Student: The target is an SCP2 sterol-binding domain-containing protein from Actinomycetota.

Target sequence: MAKHQFLSDEWFETVQKLVDEHGADAPPQANVVVNLVVTDTPFGDERKMHMGARDGKGHWGTGHSDDADVTLTTDYVTAKEVFVSNNPQAGMQAFMAGKVKVQGDMAKLMASQQQGGNPKLQEAIQAATE

Starting binder: NFFFFMRGLRYIAPIEVADSLSKDELRANQSFLMGFLERALRRSKDKDERRFIRRMIKLLEERIERRLAEK

Here is the predicted structure of the unmutated complex.
Amino acid sequence: MAKHQFLSDEWFETVQKLVDEHGADAPPQANVVVNLVVTDTPFGDERKMHMGARDGKGHWGTGHSDDADVTLTTDYVTAKEVFVSNNPQAGMQAFMAGKVKVQGDMAKLMASQQQGGNPKLQEAIQAATE
Amino acid sequence: NFFFFMRGLRYIAPIEVADSLSKDELRANQSFLMGFLERALRRSKDKDERRFIRRMIKLLEERIERRLAEK
């Protein structure tokens, strides 16, 4: 299996195909879109993406969505650990250590339905990421 | 795991709300914020989720206490 560096152009292209294959639909109440800003990347620029769901449909792409409810900001090392690792506690650890800045409509986030995970998609993304 | 973190953002939100409120607003809303997390804990049946929510409750408590003690 070909692997691509986390957040490289090739990685985004691959992840888009995996998202298209594994799921476009979300529960009708799934209605949170999150922007991610990743700093200190090996690419010489900040990398931006968005993910989540809107109106029962999955949302994923490069760049920021004007429709996003929340923006997360973190550095590349932290983002890779949170996104790619098999450690389910990595996100909490990053938040507790002050490595993730969270901005946006927190009240909407509190009122929203939680999205379920997609284990097959997560496994596929991890397998494609170096 | 990022998807696990994305799922848990809802439980982080009360801490972020508390940080964004003025001292007077926080004093007025602290029971609502704590209650949100306490209700979430009562409903949760997953051991990892319950542990995460308990840690968020502790963090929120500490943030409220510190904020209300400031001059």

Tutor: All structures and effects on binding here are computed, not measured.

Student: The first candidate makes binder swaps Asn1Val and Pro14Met. Asn1 shares a backbone hydrogen bond with target Val82, and Pro14 touches target Met110. What happens?

Tutor: It ranks worse than the starting design, which remains the parent sequence. Val1 meets target Phe83 and Met14 keeps Met110, but the binder shifts, and its Phe2, Leu9 and Arg10 lose contacts. That rearrangement may be the cost.

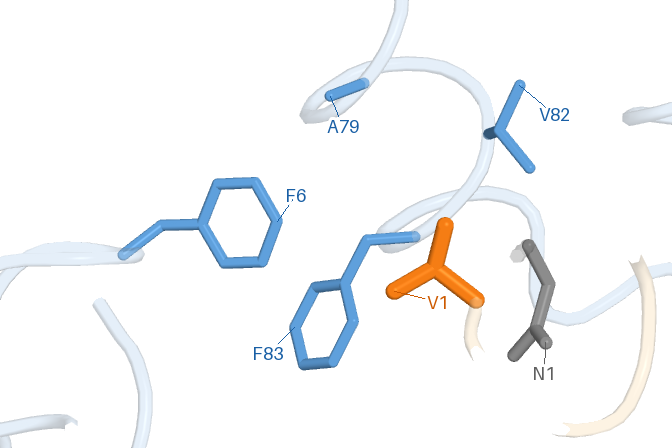
Asn1Val near target Val82 and Phe83, with the old side chain overlaid in gray, the new one orange and target residues blue. In every panel, a dashed line is a polar contact in that particular model; the text goes by what most predictions agree on, which may be fewer bonds.

Student: What about Ile12Leu, Ala13Gly and Phe36Tyr? Ile12 touches target Phe95, Ala13 meets Met106 and Met110, and Phe36 also meets Met110.

Tutor: Predicted binding is far weaker, with no reliable placement of the binder. Flexible glycine may destabilize its first helix, though no swap is isolated.

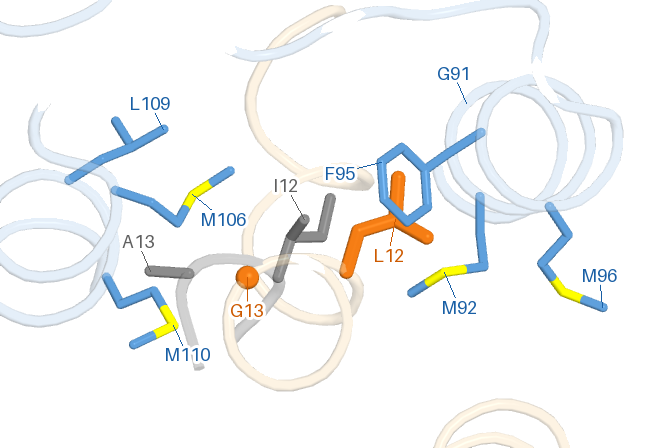
Ile12Leu and Ala13Gly beside target Phe95, Met106 and Met110.

Student: And Phe2His, Phe5Tyr and Ile12Val? Phe2 lies against target Met51 and Phe83, Phe5 against Leu72, Val82 and Phe95, and Ile12 against Phe95.

Tutor: This ranks far worse, and its binding mode is uncertain. Histidine and tyrosine's hydroxyl plausibly lack hydrogen-bond partners among those greasy side chains.

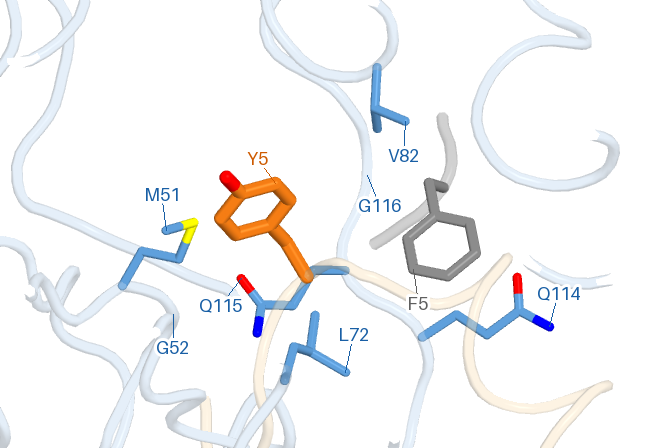
Phe5Tyr on the parent's pose, near target Leu72 and Val82.

Student: Tyr11Thr and Pro14Phe replace residues that graze target Gln114 and contact Met110, respectively. How do they fare?

Tutor: The pair is predicted to be very damaging. No dependable complex emerges, so contacts cannot explain why.

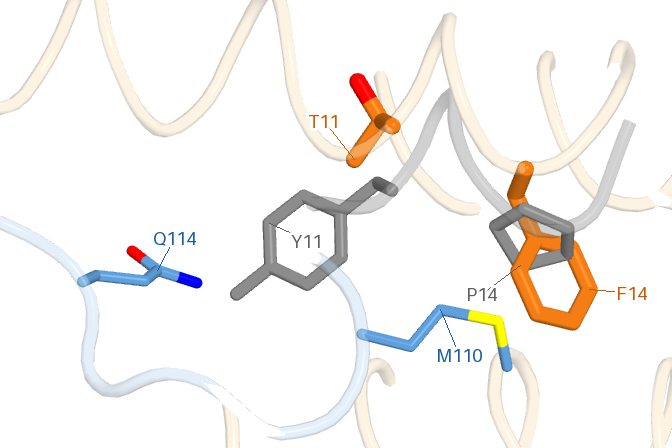
Pro14Phe and Tyr11Thr on the parent's pose, with target Met110 and Gln114.

Student: Take Phe4Ile, Leu9Glu and Val17Ile. Phe4 rests on target Pro88, Leu9 on Leu72 and Leu109, and Val17 on Met106 and Met110.

Tutor: That candidate badly underperforms in silico and finds no convincing position. Burying glutamate's charge between leucines is the likeliest problem.

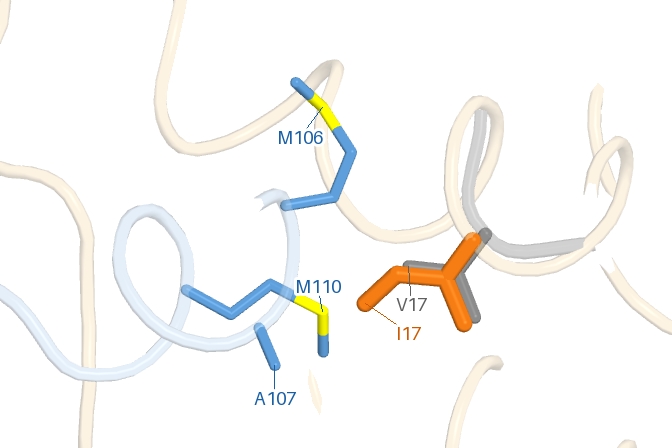
Val17Ile on the parent's pose, near target Met106, Ala107 and Met110.

Student: What of Asn1Glu, beside target Val82, with Met56Tyr, where methionine only brushes target Met96?

Tutor: It is predicted to bind more weakly. Tyr56 hydrogen-bonds to target Met92's backbone, but the binder shifts and its Phe2 leaves target Met51 and Phe83, perhaps outweighing that gain.

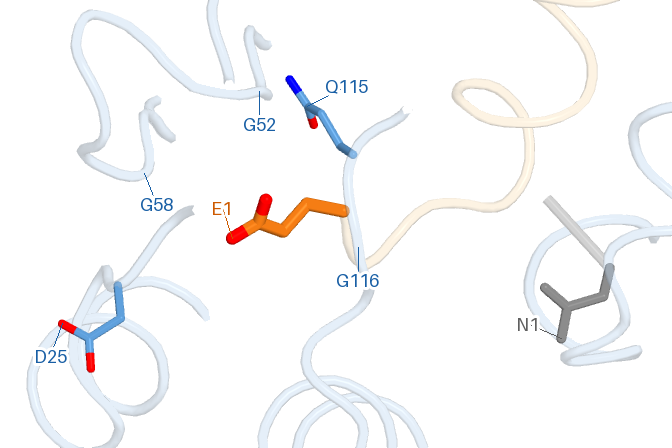
Asn1Glu near target Gln115 and Gly116, with the old binder overlaid on the new pose.

Student: How about Leu9Ala and Asp48Leu? Leu9 touches target Leu72 and Leu109, while Asp48, in the third helix, has no steady partner.

Tutor: Predicted binding is stronger, and this becomes the parent sequence. Ala9 fits against target Phe95 and Val102, while Leu48 covers Gln89, Met92, Gln93 and Met96. Binder Asp46, Arg51 and Arg55 gain contacts too. Alanine may let the first helix settle while leucine shields the methionines, but their contributions cannot be separated.

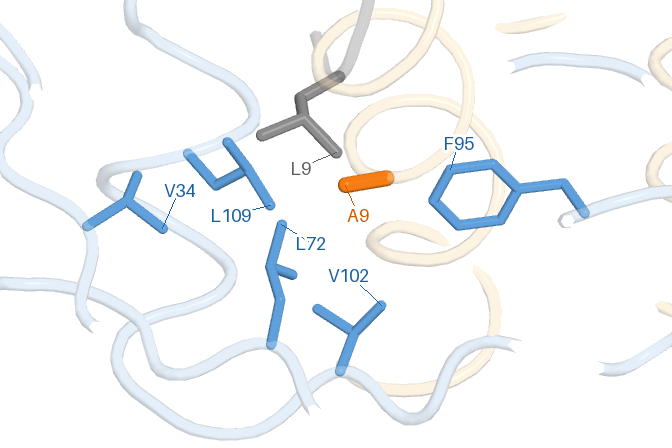
Leu9Ala among target Leu72, Phe95, Val102 and Leu109.

Student: Next come Phe3Glu and Arg51Ile. Phe3 lies along target Gln114 to Gly117, and Arg51 touches target Met96.

Tutor: They are predicted to be tolerated, ranking about level, and are not kept. Ile51 retains Met96, while Glu3 has no lasting contact, suggesting that the ring is dispensable.

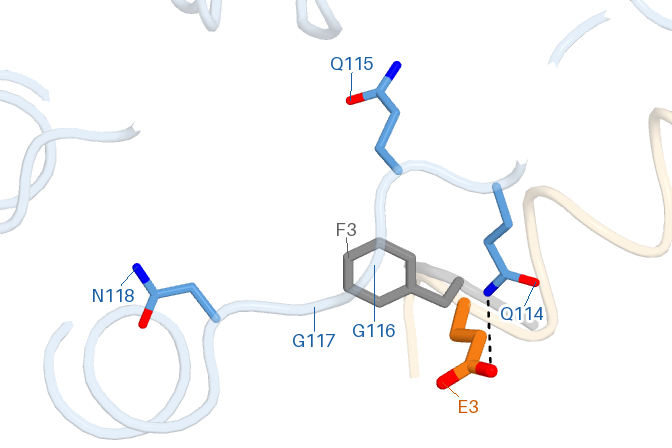
Phe3Glu beside target Gln114 through Asn118.

Student: And Gly8Leu, Val17Phe and Arg55Ile? Gly8 skims target Met92 and Phe95, Val17 touches Met106, and Arg55 hydrogen-bonds to Met96's backbone.

Tutor: Predicted binding is about unchanged, so the parent sequence stays. Leu8 and Phe17 cover more target surface, but binder positions 55 and 46 lose hydrogen bonds. These effects may cancel.

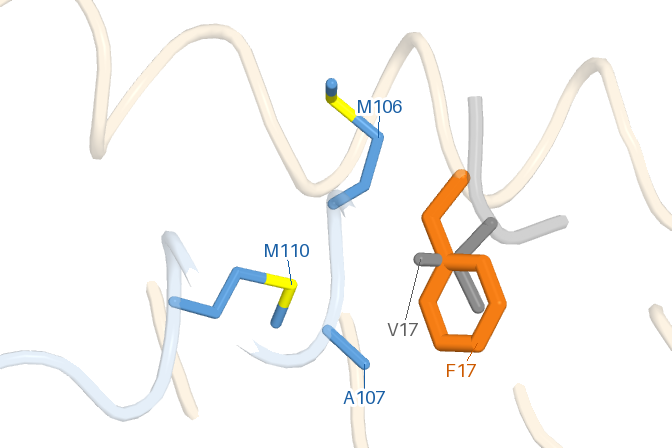
Val17Phe with target Met106, Ala107 and Met110.

Student: Consider Phe4Ile, Phe5Leu and Asp46Lys. Phe4 now grazes target Pro88 and Met92, Phe5 nestles among Leu72, Val82, Phe83, Phe95 and Val100, and Asp46 hydrogen-bonds to Gln89.

Tutor: This ranks about the same and is not adopted. Leu5 keeps only target Leu72 and Val82, Lys46 loses the hydrogen bond, and Ile4 gains target Gly91. A smaller nonpolar residue apparently suffices at position 5 in this combination.

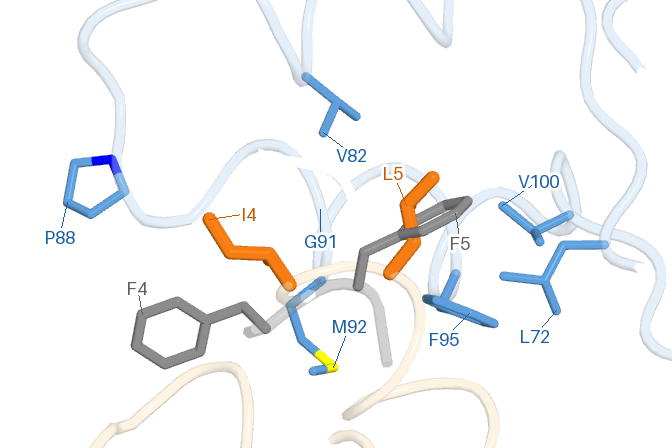
Phe5Leu and Phe4Ile near target Leu72, Val82 and Gly91.

Student: What happens with Ala13Leu, Phe32Met and Phe52Ile? Ala13 and Phe32 share target Met110, and Phe52 contacts target Met92, Phe95 and Met96.

Tutor: Predicted binding is much weaker. The binder docks differently, with Ile52 over at target Pro88 and Gln89. Extra bulk at 13 or losing the ring at 52 could displace it.

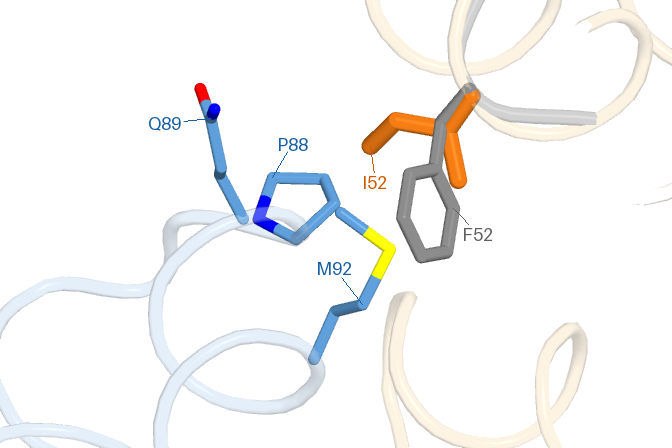
Phe52Ile near target Pro88, Gln89 and Met92, with the old binder overlaid on the new pose.

Student: And Gly8Lys, Ala13Tyr and Glu16Tyr? Gly8 sits near target Met92 and Phe95, and the other two touch target Met106.

Tutor: This ranks far worse, without a trustworthy pose. Tyrosine may crowd position 13, and lysine would bring charge to a nonpolar patch.

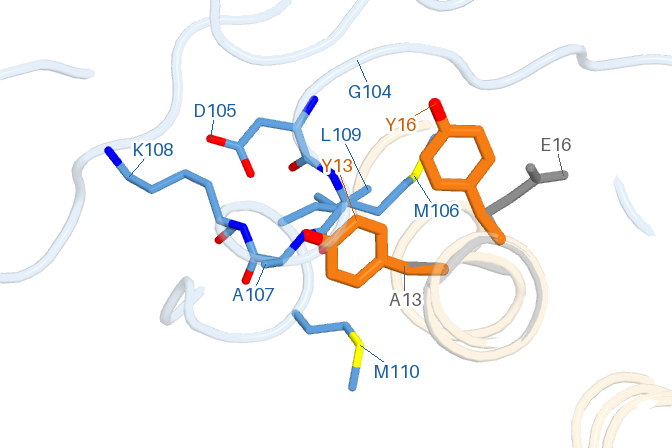
Ala13Tyr and Glu16Tyr on the parent's pose, near target Met106 and Met110.

Student: How do Phe3Trp, Leu33Phe and Glu49Lys do? The old residues touch the target's Gln114 loop, Met110 and Met92, respectively.

Tutor: They underperform heavily in silico. All three keep similar partners, while binder Phe2 gains contacts and binder Phe5 loses target Phe83. That hardly explains so large a drop.

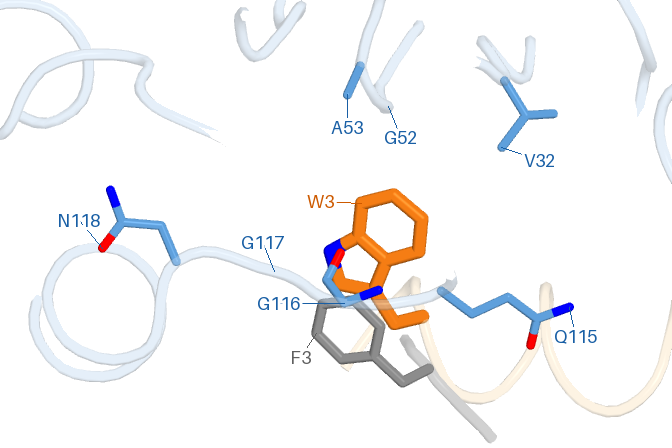
Phe3Trp near target Gly52 and Gln115 through Asn118.

Student: What about Phe2Met, Phe3Glu and Phe4Met? Phe2 meets target Met51 and Phe83, Phe3 follows the Gln114 loop, and Phe4 brushes Pro88 and Met92.

Tutor: This candidate is predicted to bind more tightly and becomes the parent sequence. Met2 keeps both partners, Glu3 just grazes target Gln114, and Met4 reaches target Gly91. Flexible methionines may fit more easily than rings, though no swap earns individual credit.

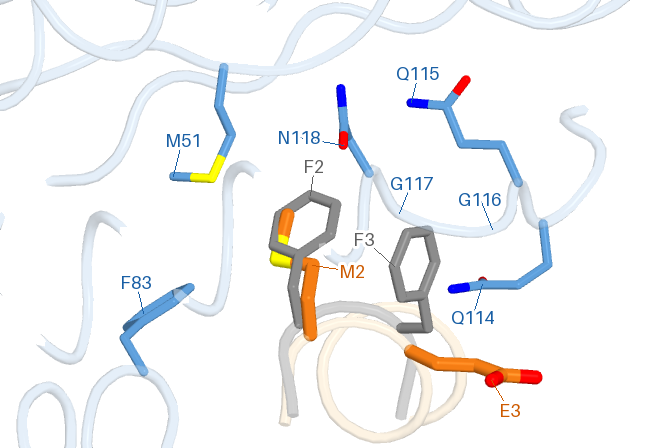
Phe2Met and Phe3Glu with target Met51, Phe83 and Gln114.

Student: Then Met2Tyr and Ala13Lys? Met2 holds target Met51 and Phe83, while Ala13 faces target Met106, Leu109 and Met110.

Tutor: Together they are predicted to be severely damaging, leaving the pose unresolved. A long, charged lysine probably suits that snug nonpolar site poorly.

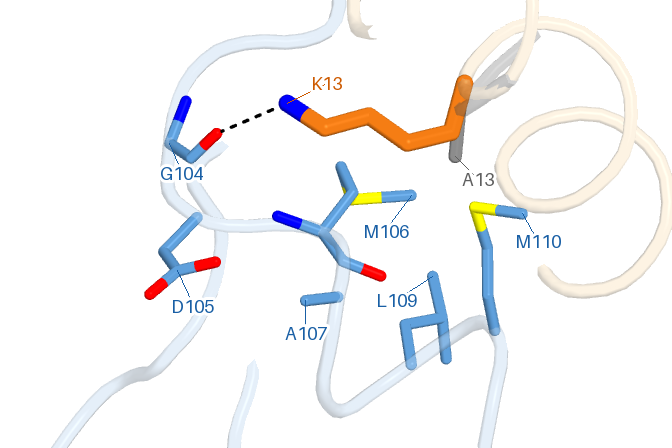
Ala13Lys beside target Met106, Leu109 and Met110.

Student: Leu33Ile and Glu49Trp alter residues touching target Met110 and Met92, respectively. What follows?

Tutor: Far weaker predicted binding. Trp49 adds target Gly91, but binder Ile33 and Phe32 both lose Met110, suggesting that the second helix's grip there matters.

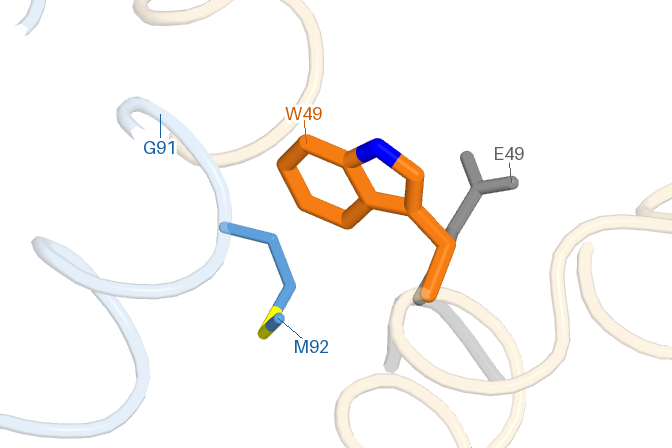
Glu49Trp with target Gly91 and Met92.

Student: And Asn1His, Glu3Arg and Phe52Ser? Asn1 and Glu3 touch the target only lightly, while Phe52 lies against its Met92, Phe95 and Met96.

Tutor: This ranks much worse, with no clear binding mode. Small, polar serine likely cannot replace the ring's hydrophobic packing.

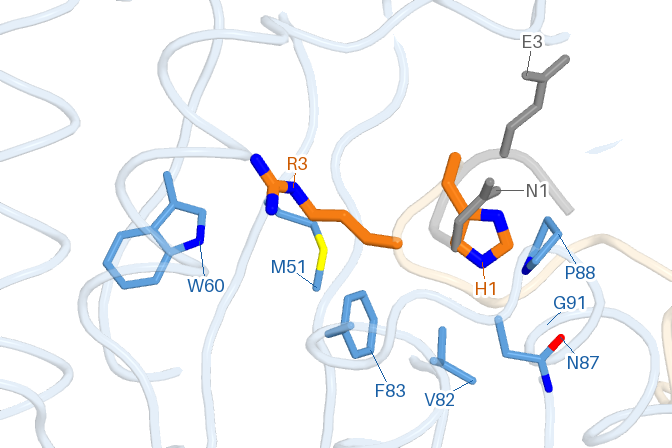
Asn1His and Glu3Arg on the parent's pose, with target Met51, Val82 and Pro88.

Student: What of Asn1Ser, Ile12Val and Phe36Tyr? Asn1 skims target Val82 and Pro88, Ile12 touches Phe95, and Phe36 touches Met110.

Tutor: It outperforms the parent sequence in silico and replaces it. Ser1 and Val12 keep the same partners, while Tyr36 adds a hydrogen bond to target Met110's backbone. Binder Arg10 also bonds to target Ser112 and Gln114, and these polar links may explain the gain. Ile12Val and Phe36Tyr each appear in earlier, much poorer candidates, so a group's result need not apply to every member.

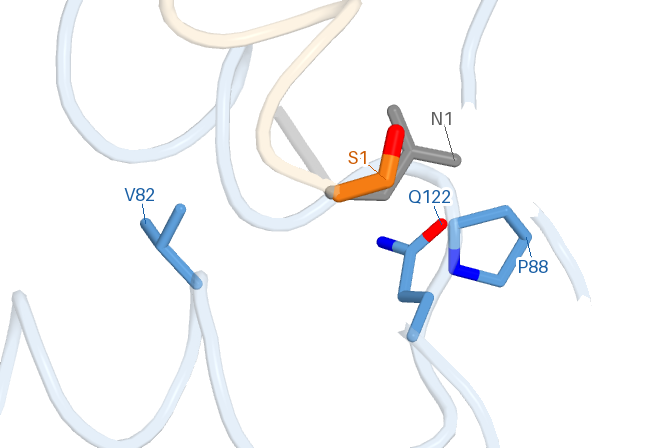
Asn1Ser near target Val82, Pro88 and Gln122.

Student: Which design ranks best overall?

Tutor: That one, far above the start and with a confidently predicted interface. It carries Asn1Ser, Phe2Met, Phe3Glu, Phe4Met, Leu9Ala, Ile12Val, Phe36Tyr and Asp48Leu.

Final binder: SMEMFMRGARYVAPIEVADSLSKDELRANQSFLMGYLERALRRSKDKLERRFIRRMIKLLEERIERRLAEK

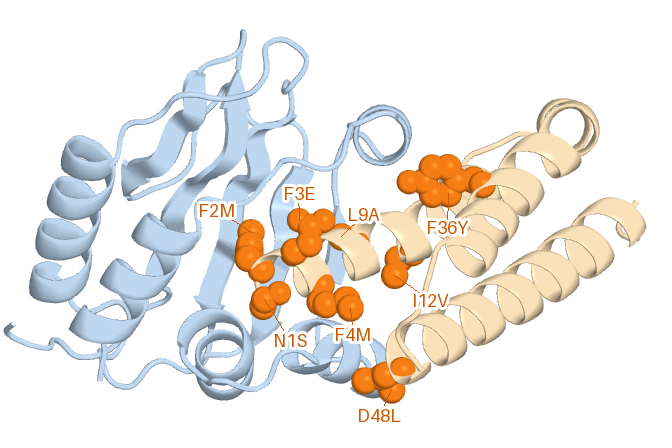
The final complex, with the target pale blue, the binder pale orange and changed side chains as orange spheres.

Student: So what does this target want?

Tutor: The predictions favor a hydrophobic face edged with hydrogen bonds, although swaps always come in groups, so individual preferences are inferred. In the binder's first helix, they favor nonpolar residues at 2, against target Met51 and Phe83, and at 5, against target Leu72 and Val82, with small alanines at 9 and 13.

Binder Phe32, Leu33 and Tyr36 surround target Met110, while hydrophobic Leu48 and Phe52 cover target Met92 and Met96. Binder Arg10, Tyr36, Asp46 and Arg55 supply the hydrogen bonds, and position 3 needs no ring.

The predictions argue against charge at 9, polar groups at 2, 5 or 52, and replacing Ala13, Pro14 or Leu33. Simply covering more surface with larger side chains does not reliably strengthen predicted binding.